Antibody Fv against a Zixibacteria T9SS C-terminal target domain-containing protein

The starting design was an antibody Fv set against strands and adjoining loops of a T9SS C-terminal target domain-containing protein from a candidate division Zixibacteria bacterium. All structures and effects here come from computation, not measurement, and real binding may differ.

Target: MAESFRLSASPNPFNPATAVGYRLPAPGHVSLRVYDTAGREVKTLVDGWKEAGSHEAIFDGSGLASGVYLVRMEAGAFTATRKMVLLK

Starting design: VH: QVQLVESGGGLVQPGRSLRLSCAASGFTLSSYDMHWVRQVPGKGLEWVSGIRKTGGAAVYADFVKGRFTIARDNAKNSLFLQMNSLRAEDTALYYCAKEEPLRGDLAFAMDVWGQGTTVTVSS VL: AIQMTQSPSSLSASVGDRVTITCRTSQTISVNLNWYQQKPGKAPKLLIYDISKLYSGVPSRFSGSGYGTDFTLTISSLQPEDFATYFCQQSEMTPYAFGQGTKVEIK

Folding the sequences together gives this model.
Amino acid sequence: MAESFRLSASPNPFNPATAVGYRLPAPGHVSLRVYDTAGREVKTLVDGWKEAGSHEAIFDGSGLASGVYLVRMEAGAFTATRKMVLLK
Amino acid sequence: QVQLVESGGGLVQPGRSLRLSCAASGFTLSSYDMHWVRQVPGKGLEWVSGIRKTGGAAVYADFVKGRFTIARDNAKNSLFLQMNSLRAEDTALYYCAKEEPLRGDLAFAMDVWGQGTTVTVSS
Amino acid sequence: AIQMTQSPSSLSASVGDRVTITCRTSQTISVNLNWYQQKPGKAPKLLIYDISKLYSGVPSRFSGSGYGTDFTLTISSLQPEDFATYFCQQSEMTPYAFGQGTKVEIK
């Protein structure tokens, strides 16, 4: 159990899609949700049980306006927020 | 109307244990993420531990090193901090605090604090 | 964990002065940078959340700003009740962290 939690997005800025990478040190339930700057949820990327290790989920902004989006990860007691910039 | 009251502090010898309590009134404690924060007199604030409203998962500052356990008892509407293997550097005023979501699921801050309970670890 | 460094550690100022306190973070913070005020013998009080938003009941002379890793609390015209210690805090990522504090003293 030497691995730590991680949350990242690449590319950033992105057009029209980015890979949201996350890592779990142990198996567990993960919630990965994307919001606009007003706090409105625009997409759920992950809501389910995942194995330990590195994972990836695609955020596709094709139907969304250019701007700032925020991805929030919740996995047990771990929480993190990261900014993603969509430039169409 | 919303209030947090800490208790259980005192003078203890190094290596011993102490259990802090935090009684909540005016709100349901299990509906919020809850935290312990400590402060050495005349010094800054140090975040110690938090417990999630959902599932009760806990997170700890690195300096805890498995010595402390945060827990809650919903029937008593109370938060606890079990502190084992106490050291002189654990001497501090211990606050409990309620976390409020202030902009949906994005902005969070500790909006309600107790008055604190003092822990002194000394031979 | 995200490291939080405030500057200055202390300052002396007169009533009516403009006061600026900075907080530098070891990682980018997008939303969850907060500021607290603490008077001697009292619990901390929330002043600013979400980098720049005033908590309920906080006077408009307080303001927050910043981007990336550099954040600022400003008191536009210092009042007698503002002599206190100020802390930045991040709730962007667990474990949470506070800055070491900035004491604002009367000159």

Residues are numbered sequentially along each chain. Light CDR-L3 ran alongside a target strand, with backbone hydrogen bonds joining light Glu92 to target Thr81 and light Thr94 to target Thr79. Heavy CDR-H3 lay over target Tyr35, Leu70 and Arg72, while CDR-H2 met the target loop at Gly76 and Ala77. Each variant was made from, and compared with, the best design up to that point, called the parent.

1. Heavy Ala57Leu/Val59Phe with light Thr94Leu was predicted to diminish binding greatly. No reliable pose emerged. The small heavy side chains had rested on target Ala77, and the light threonine hydroxyl had bonded to the backbone of target Ala77 and Thr79. Crowding and loss of that hydroxyl are both plausible causes.

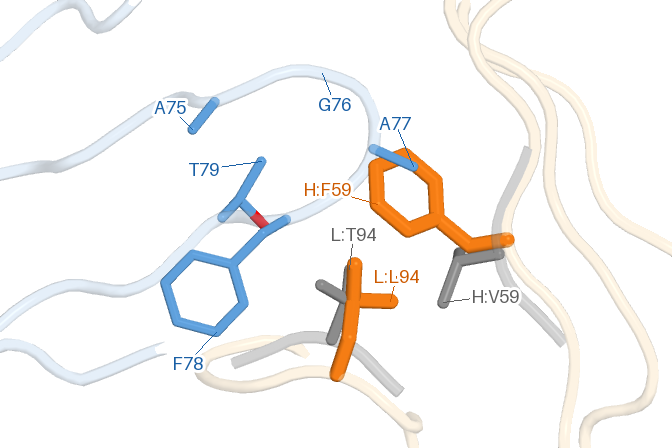
Light Thr94Leu and heavy Val59Phe overlaid on the parent's pose near target Ala77 and Thr79, with old side chains gray, new ones orange and target residues blue. Only one of the repeated predictions is pictured each time, with dashes for its possible hydrogen bonds; a bond that most other predictions lack is treated as absent in the text.

2. Heavy Leu106Tyr with light Thr94Ser was predicted to destabilize the complex severely, leaving its arrangement uncertain. The leucine had sat against target Tyr35, Gly39 and Leu70, where a ring may not fit. Serine keeps threonine's hydroxyl but lacks the methyl that might help orient it.

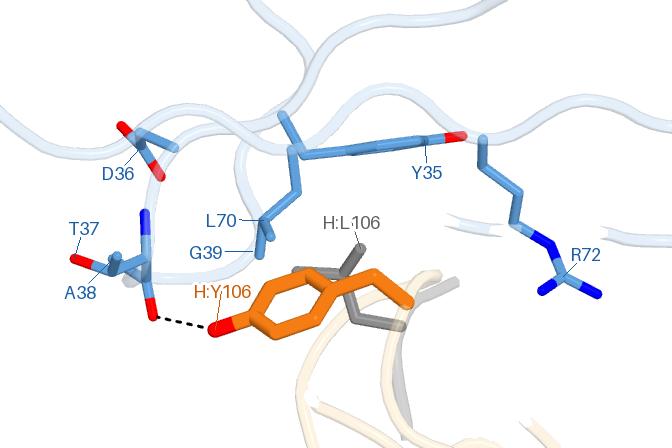
Heavy Leu106Tyr beside target Tyr35, Gly39 and Leu70.

3. For light Glu92Asp/Thr94Gln, the prediction was a large drop in binding, with no dependable pose. Both positions had paired with the target strand through their backbones. Aspartate favors strand geometry less than glutamate, and glutamine may overreach the target backbone groups that the threonine hydroxyl had met.

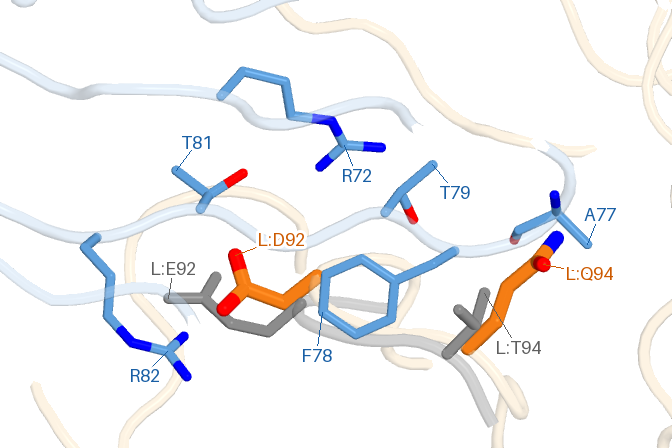
Light Glu92Asp/Thr94Gln near target Ala77, Thr79 and Thr81.

4. Heavy Asp105Lys/Leu106Ser was predicted to diminish binding sharply. The variant could not be placed with confidence. It gave up the aspartate that had hydrogen-bonded to target Tyr35 and the leucine's nonpolar bulk, and possibly brought a positive charge too near target Arg72.

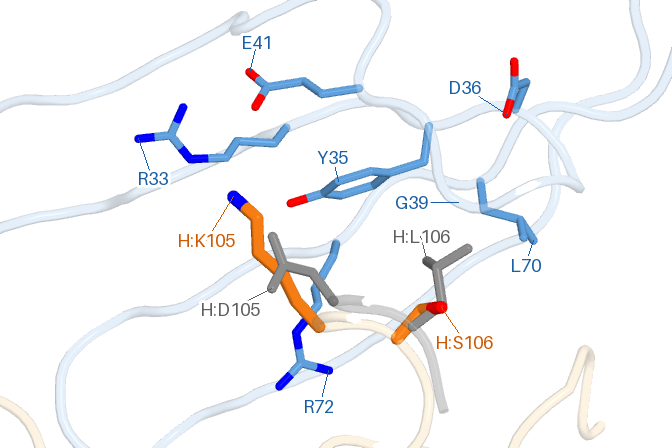
Heavy Asp105Lys/Leu106Ser overlaid on the parent's pose near target Tyr35, Leu70 and Arg72.

5. A much less stable complex was predicted for heavy Arg103Lys/Asp105Pro, whose placement was unresolved. The original residues had donated or accepted hydrogen bonds at the target Thr37 backbone and target Tyr35. Lysine has less reach than arginine, and proline may have reshaped CDR-H3.

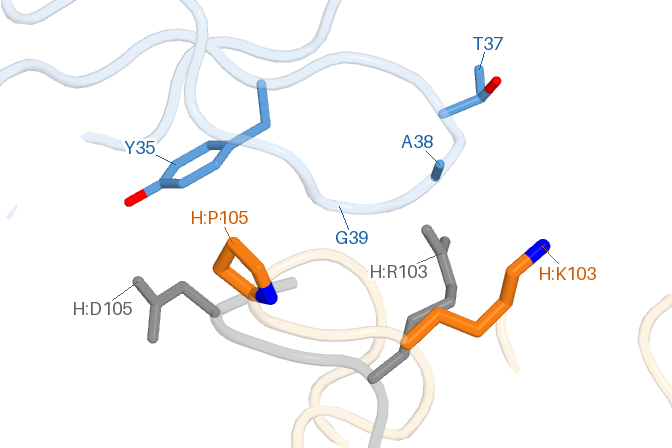
Heavy Arg103Lys/Asp105Pro beside target Tyr35 and Thr37.

6. Heavy Arg52Ile/Ala58Arg with light Tyr96Lys was predicted to diminish binding greatly and gave no trustworthy pose. Isoleucine could not reproduce the arginine's salt bridge to target Glu74 or its hydrogen bond to the target Gly76 backbone. The other replacements put positive charges at positions that had only grazed target Ala77 and Thr79.

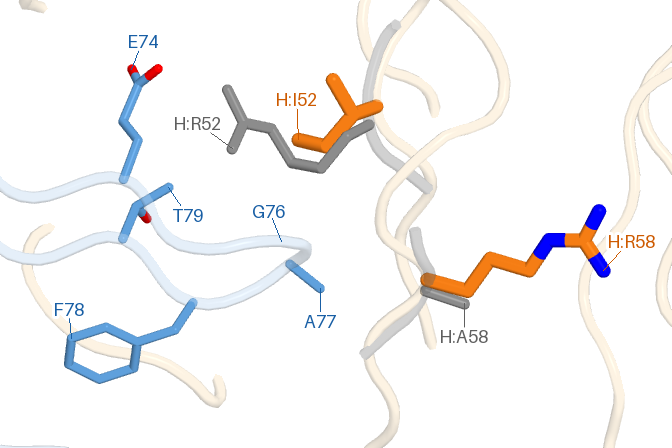
Heavy Arg52Ile/Ala58Arg overlaid on the parent's pose near target Glu74, Gly76 and Ala77.

7. Combining heavy Leu106Tyr with light Val31Tyr was predicted to destabilize the complex badly. No clear arrangement was found. Both original side chains had touched target Leu70, so the two rings may have overfilled the space around it.

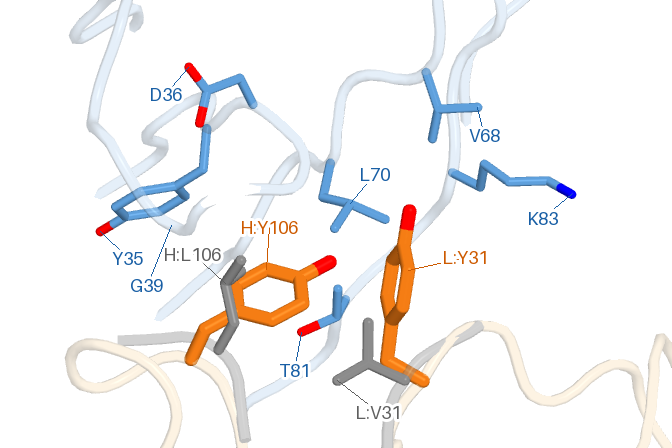
Heavy Leu106Tyr and light Val31Tyr overlaid on the parent's pose around target Leu70.

8. Light Met93Leu/Thr94Gln was predicted to diminish binding steeply, with the pose left in doubt. The methionine had lain on target Phe78 and Ala80, and leucine is similarly nonpolar. Losing the threonine's short-range hydrogen bonds seems the likelier cause, although neither replacement was tried alone.

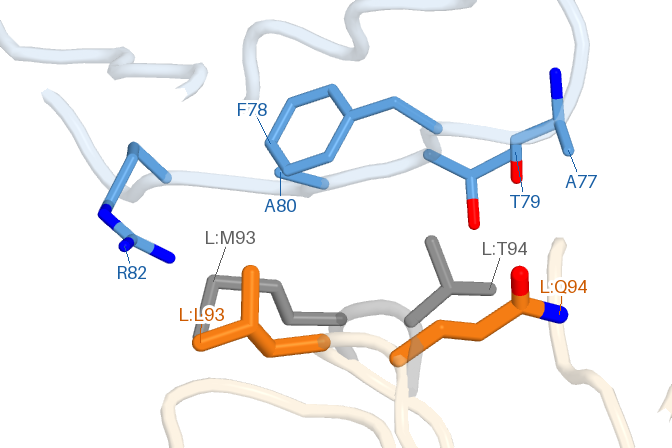
Light Met93Leu/Thr94Gln overlaid on the parent's pose along target Ala77 to Ala80.

9. With heavy Arg103Glu/Leu106Thr and light Ser30Tyr, predicted binding fell a long way and no credible pose remained. Glutamate cannot donate the arginine's hydrogen bond to the target Thr37 backbone, and threonine offers less nonpolar surface than leucine. The tyrosine added bulk where serine had just brushed target Leu70, Thr81 and Lys83.

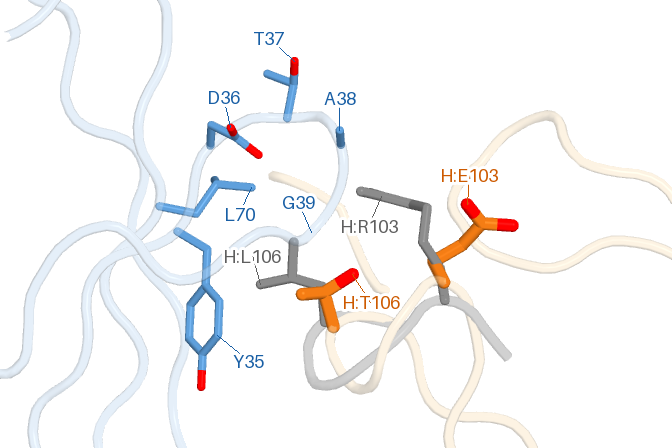
Heavy Arg103Glu/Leu106Thr overlaid on the parent's pose near target Tyr35, Thr37 and Leu70.

10. Heavy Phe108Ile with light Thr94Ser was predicted to destabilize the complex greatly. Its geometry was uncertain. The phenylalanine had leaned on target Arg72, and isoleucine lacks an aromatic face to offer that cation. As in variant 2, the serine may also have contributed.

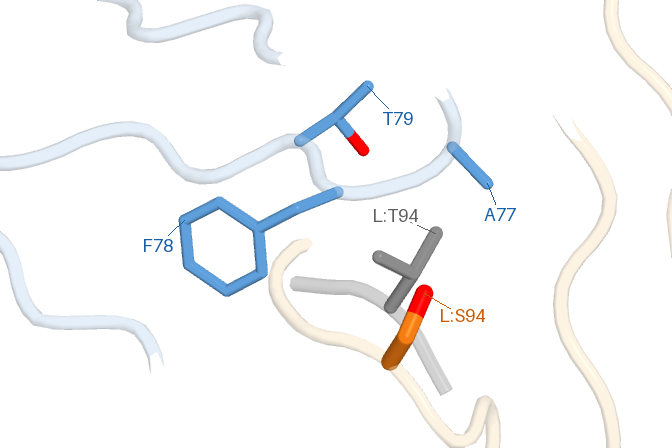
Light Thr94Ser overlaid on the parent's pose beside target Ala77, Phe78 and Thr79.

11. Heavy Arg52Trp/Asp105Gln was predicted to diminish binding drastically, with no convincing placement. It removed the positive charge paired with target Glu74 and the negative charge beside target Tyr35. Tryptophan may also have been too broad for the target loop.

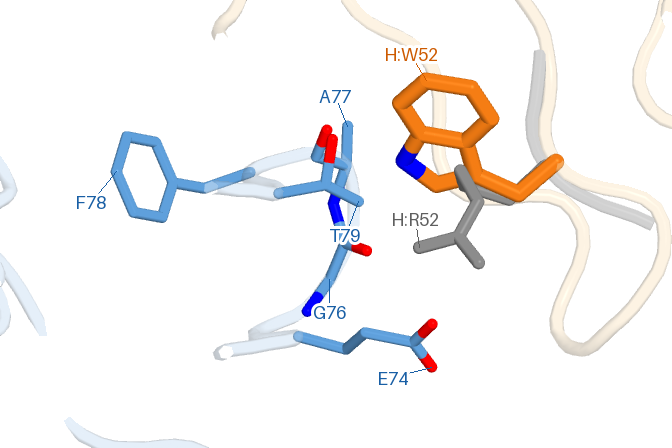
Heavy Arg52Trp overlaid on the parent's pose near target Glu74, Gly76 and Ala77.

12. Heavy Val59Asn/Leu106Ile/Phe108Trp was predicted to leave binding about the same, and the parent was retained. Asparagine still touched target Ala77, isoleucine covered the leucine's patch, and tryptophan lay against target Arg72. Keeping a similar size or aromatic character apparently sufficed, although light Tyr67 lost its hydrogen bond to target Lys83.

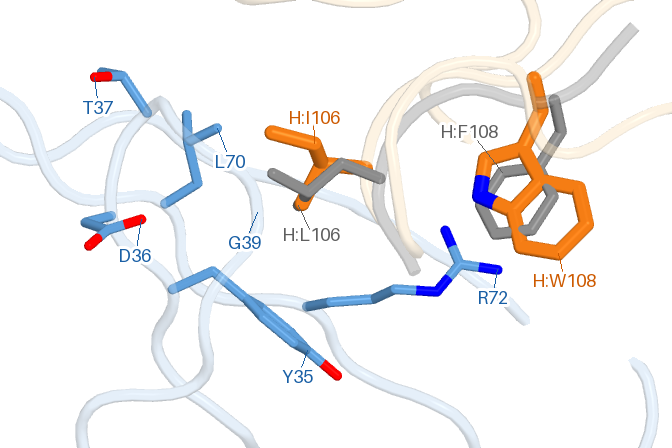
Heavy Leu106Ile/Phe108Trp against target Tyr35, Leu70 and Arg72.

13. Heavy Arg52Lys with light Ser30Thr/Met93Glu was predicted to boost binding, and this variant became the parent. The glutamate kept the methionine's contacts with target Phe78 and Ala80 and added a salt bridge to target Arg82. The threonine settled against target Leu70 and Lys83, while light Val31 lost its contact with that leucine. The lysine stayed on target Ala77 and near the like-charged target Arg72, but lacked the arginine's bonds to target Glu74 and Gly76. The light-chain gains probably outweighed these losses.

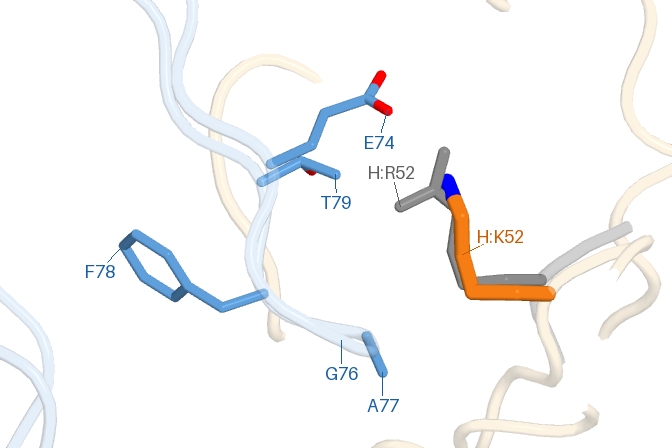
Heavy Arg52Lys near target Glu74, Gly76 and Ala77.

14. Heavy Val59Leu with light Tyr96Arg was predicted to destabilize the complex. The arginine gained a hydrogen bond to target Thr79, and heavy Lys52 reached target Glu74. However, leucine only skimmed target Ala77, and light Glu93 came off target Phe78. The lost packing may have mattered more than the added polar contacts.

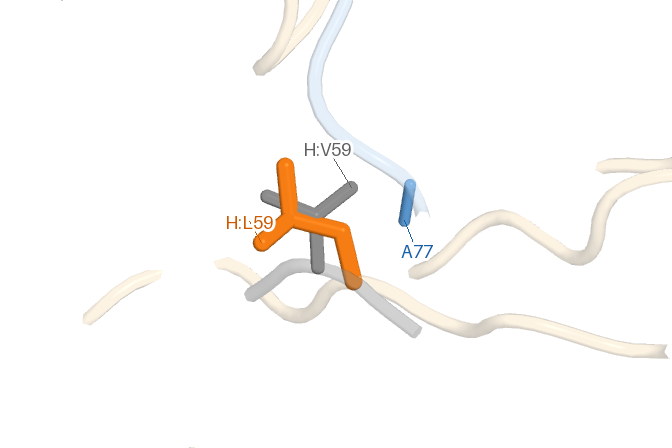
Heavy Val59Leu beside target Ala77.

15. Heavy Lys52Asp with light Thr94Arg was predicted to diminish binding severely, and no pose could be trusted. Aspartate placed a negative charge near target Glu74. Arginine was probably too long to replace the threonine's hydrogen bonds to the backbone of target Ala77 and Thr79.

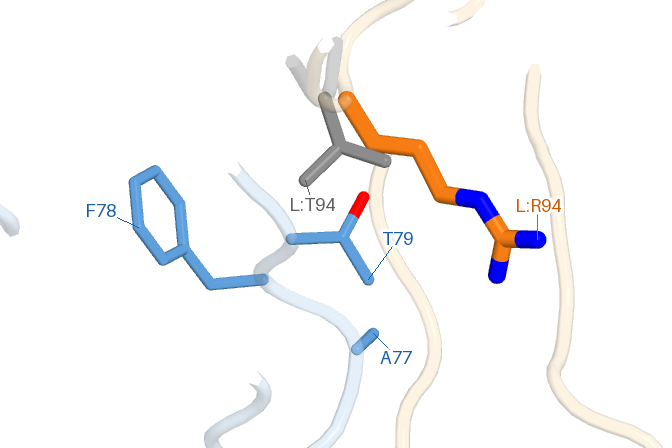
Light Thr94Arg overlaid on the parent's pose beside target Ala77, Phe78 and Thr79.

16. Weaker binding was predicted for heavy Leu106Ile/Ala107Val/Phe108Leu. The isoleucine stayed on target Tyr35 and Leu70 but traded Gly39 for Arg72 and Thr81, and the valine made no lasting contact. Heavy Leu108 scarcely reached target Arg72, and heavy Asp105 lost its hydrogen bond to target Tyr35, among other shifts. Since the isoleucine had been tolerated in variant 12, the missing aromatic ring is a reasonable suspect.

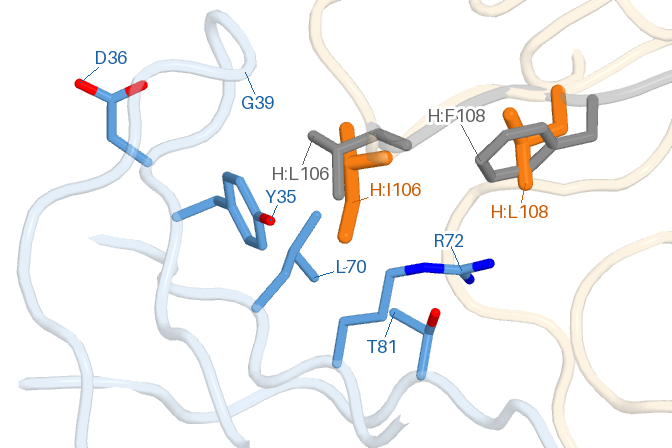
Heavy Leu106Ile/Phe108Leu near target Tyr35, Leu70 and Arg72.

17. Heavy Asp105Leu with light Glu92Tyr was predicted to destabilize the complex greatly. The tyrosine preserved the backbone pairing with target Thr81 and added packing and a hydrogen bond at target Arg82. The leucine, though, lost all the aspartate's contacts, including a backbone hydrogen bond to target Arg72, and heavy Leu106 slipped off target Tyr35. This loosening of CDR-H3 probably dominated.

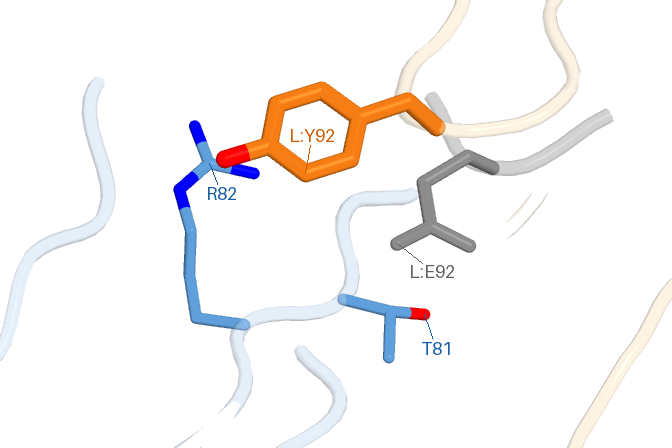
Light Glu92Tyr beside target Thr81 and Arg82.

18. Heavy Ala107Val with light Thr28Glu was predicted to boost binding, and both replacements were kept. Neither original residue had made a lasting target contact, nor did the valine. The glutamate formed a salt bridge with target Lys83, the likeliest source of the gain, even as heavy Asp105 lost its hydrogen bond to target Tyr35.

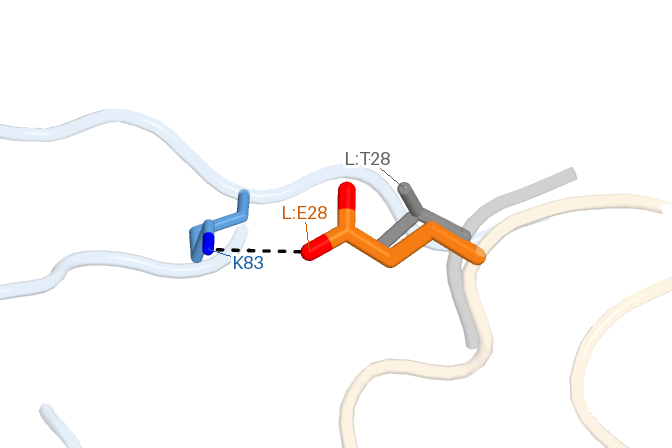
Light Thr28Glu beside target Lys83.

Variant 18 was the best design overall, carrying heavy Arg52Lys/Ala107Val and light Thr28Glu/Ser30Thr/Met93Glu. It was predicted to bind far better than the starting design, with moderate confidence in the modelled interface.

Final design: VH: QVQLVESGGGLVQPGRSLRLSCAASGFTLSSYDMHWVRQVPGKGLEWVSGIKKTGGAAVYADFVKGRFTIARDNAKNSLFLQMNSLRAEDTALYYCAKEEPLRGDLVFAMDVWGQGTTVTVSS VL: AIQMTQSPSSLSASVGDRVTITCRTSQEITVNLNWYQQKPGKAPKLLIYDISKLYSGVPSRFSGSGYGTDFTLTISSLQPEDFATYFCQQSEETPYAFGQGTKVEIK

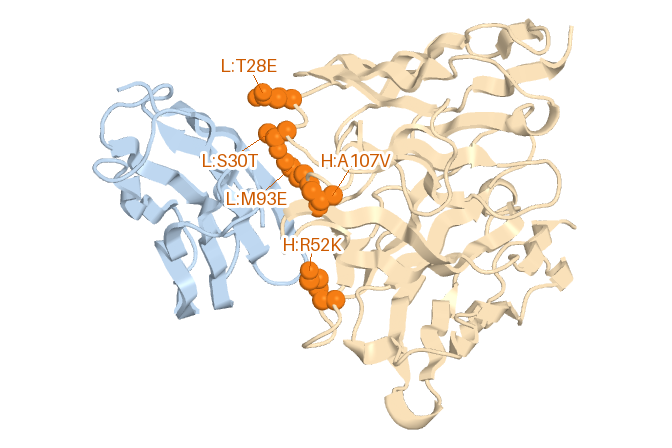
The whole final complex, with the target pale blue, the binder pale orange and side chains that differ from the start as orange spheres.

The predictions favored a binder that paired light positions 92 and 94 with the target strand at Thr79 and Thr81. Threonine suited light 94, as every variant replacing it fared far worse, although always alongside other changes. Glutamates at light 28 and 93 complemented target Lys83 and Arg82, and threonine at light 30 filled in against target Leu70.

On the heavy chain, the predictions favored Arg103 at the target Thr37 backbone, Asp105 beside target Tyr35, leucine or isoleucine at 106 over target Tyr35 and Leu70, and an aromatic ring at 108 against target Arg72. Around target Ala77, they favored a positive residue at heavy 52 and compact side chains at heavy 57 and 59. They argued against added rings around target Leu70, smaller polar residues at heavy 106, and new polar contacts gained at the expense of existing packing.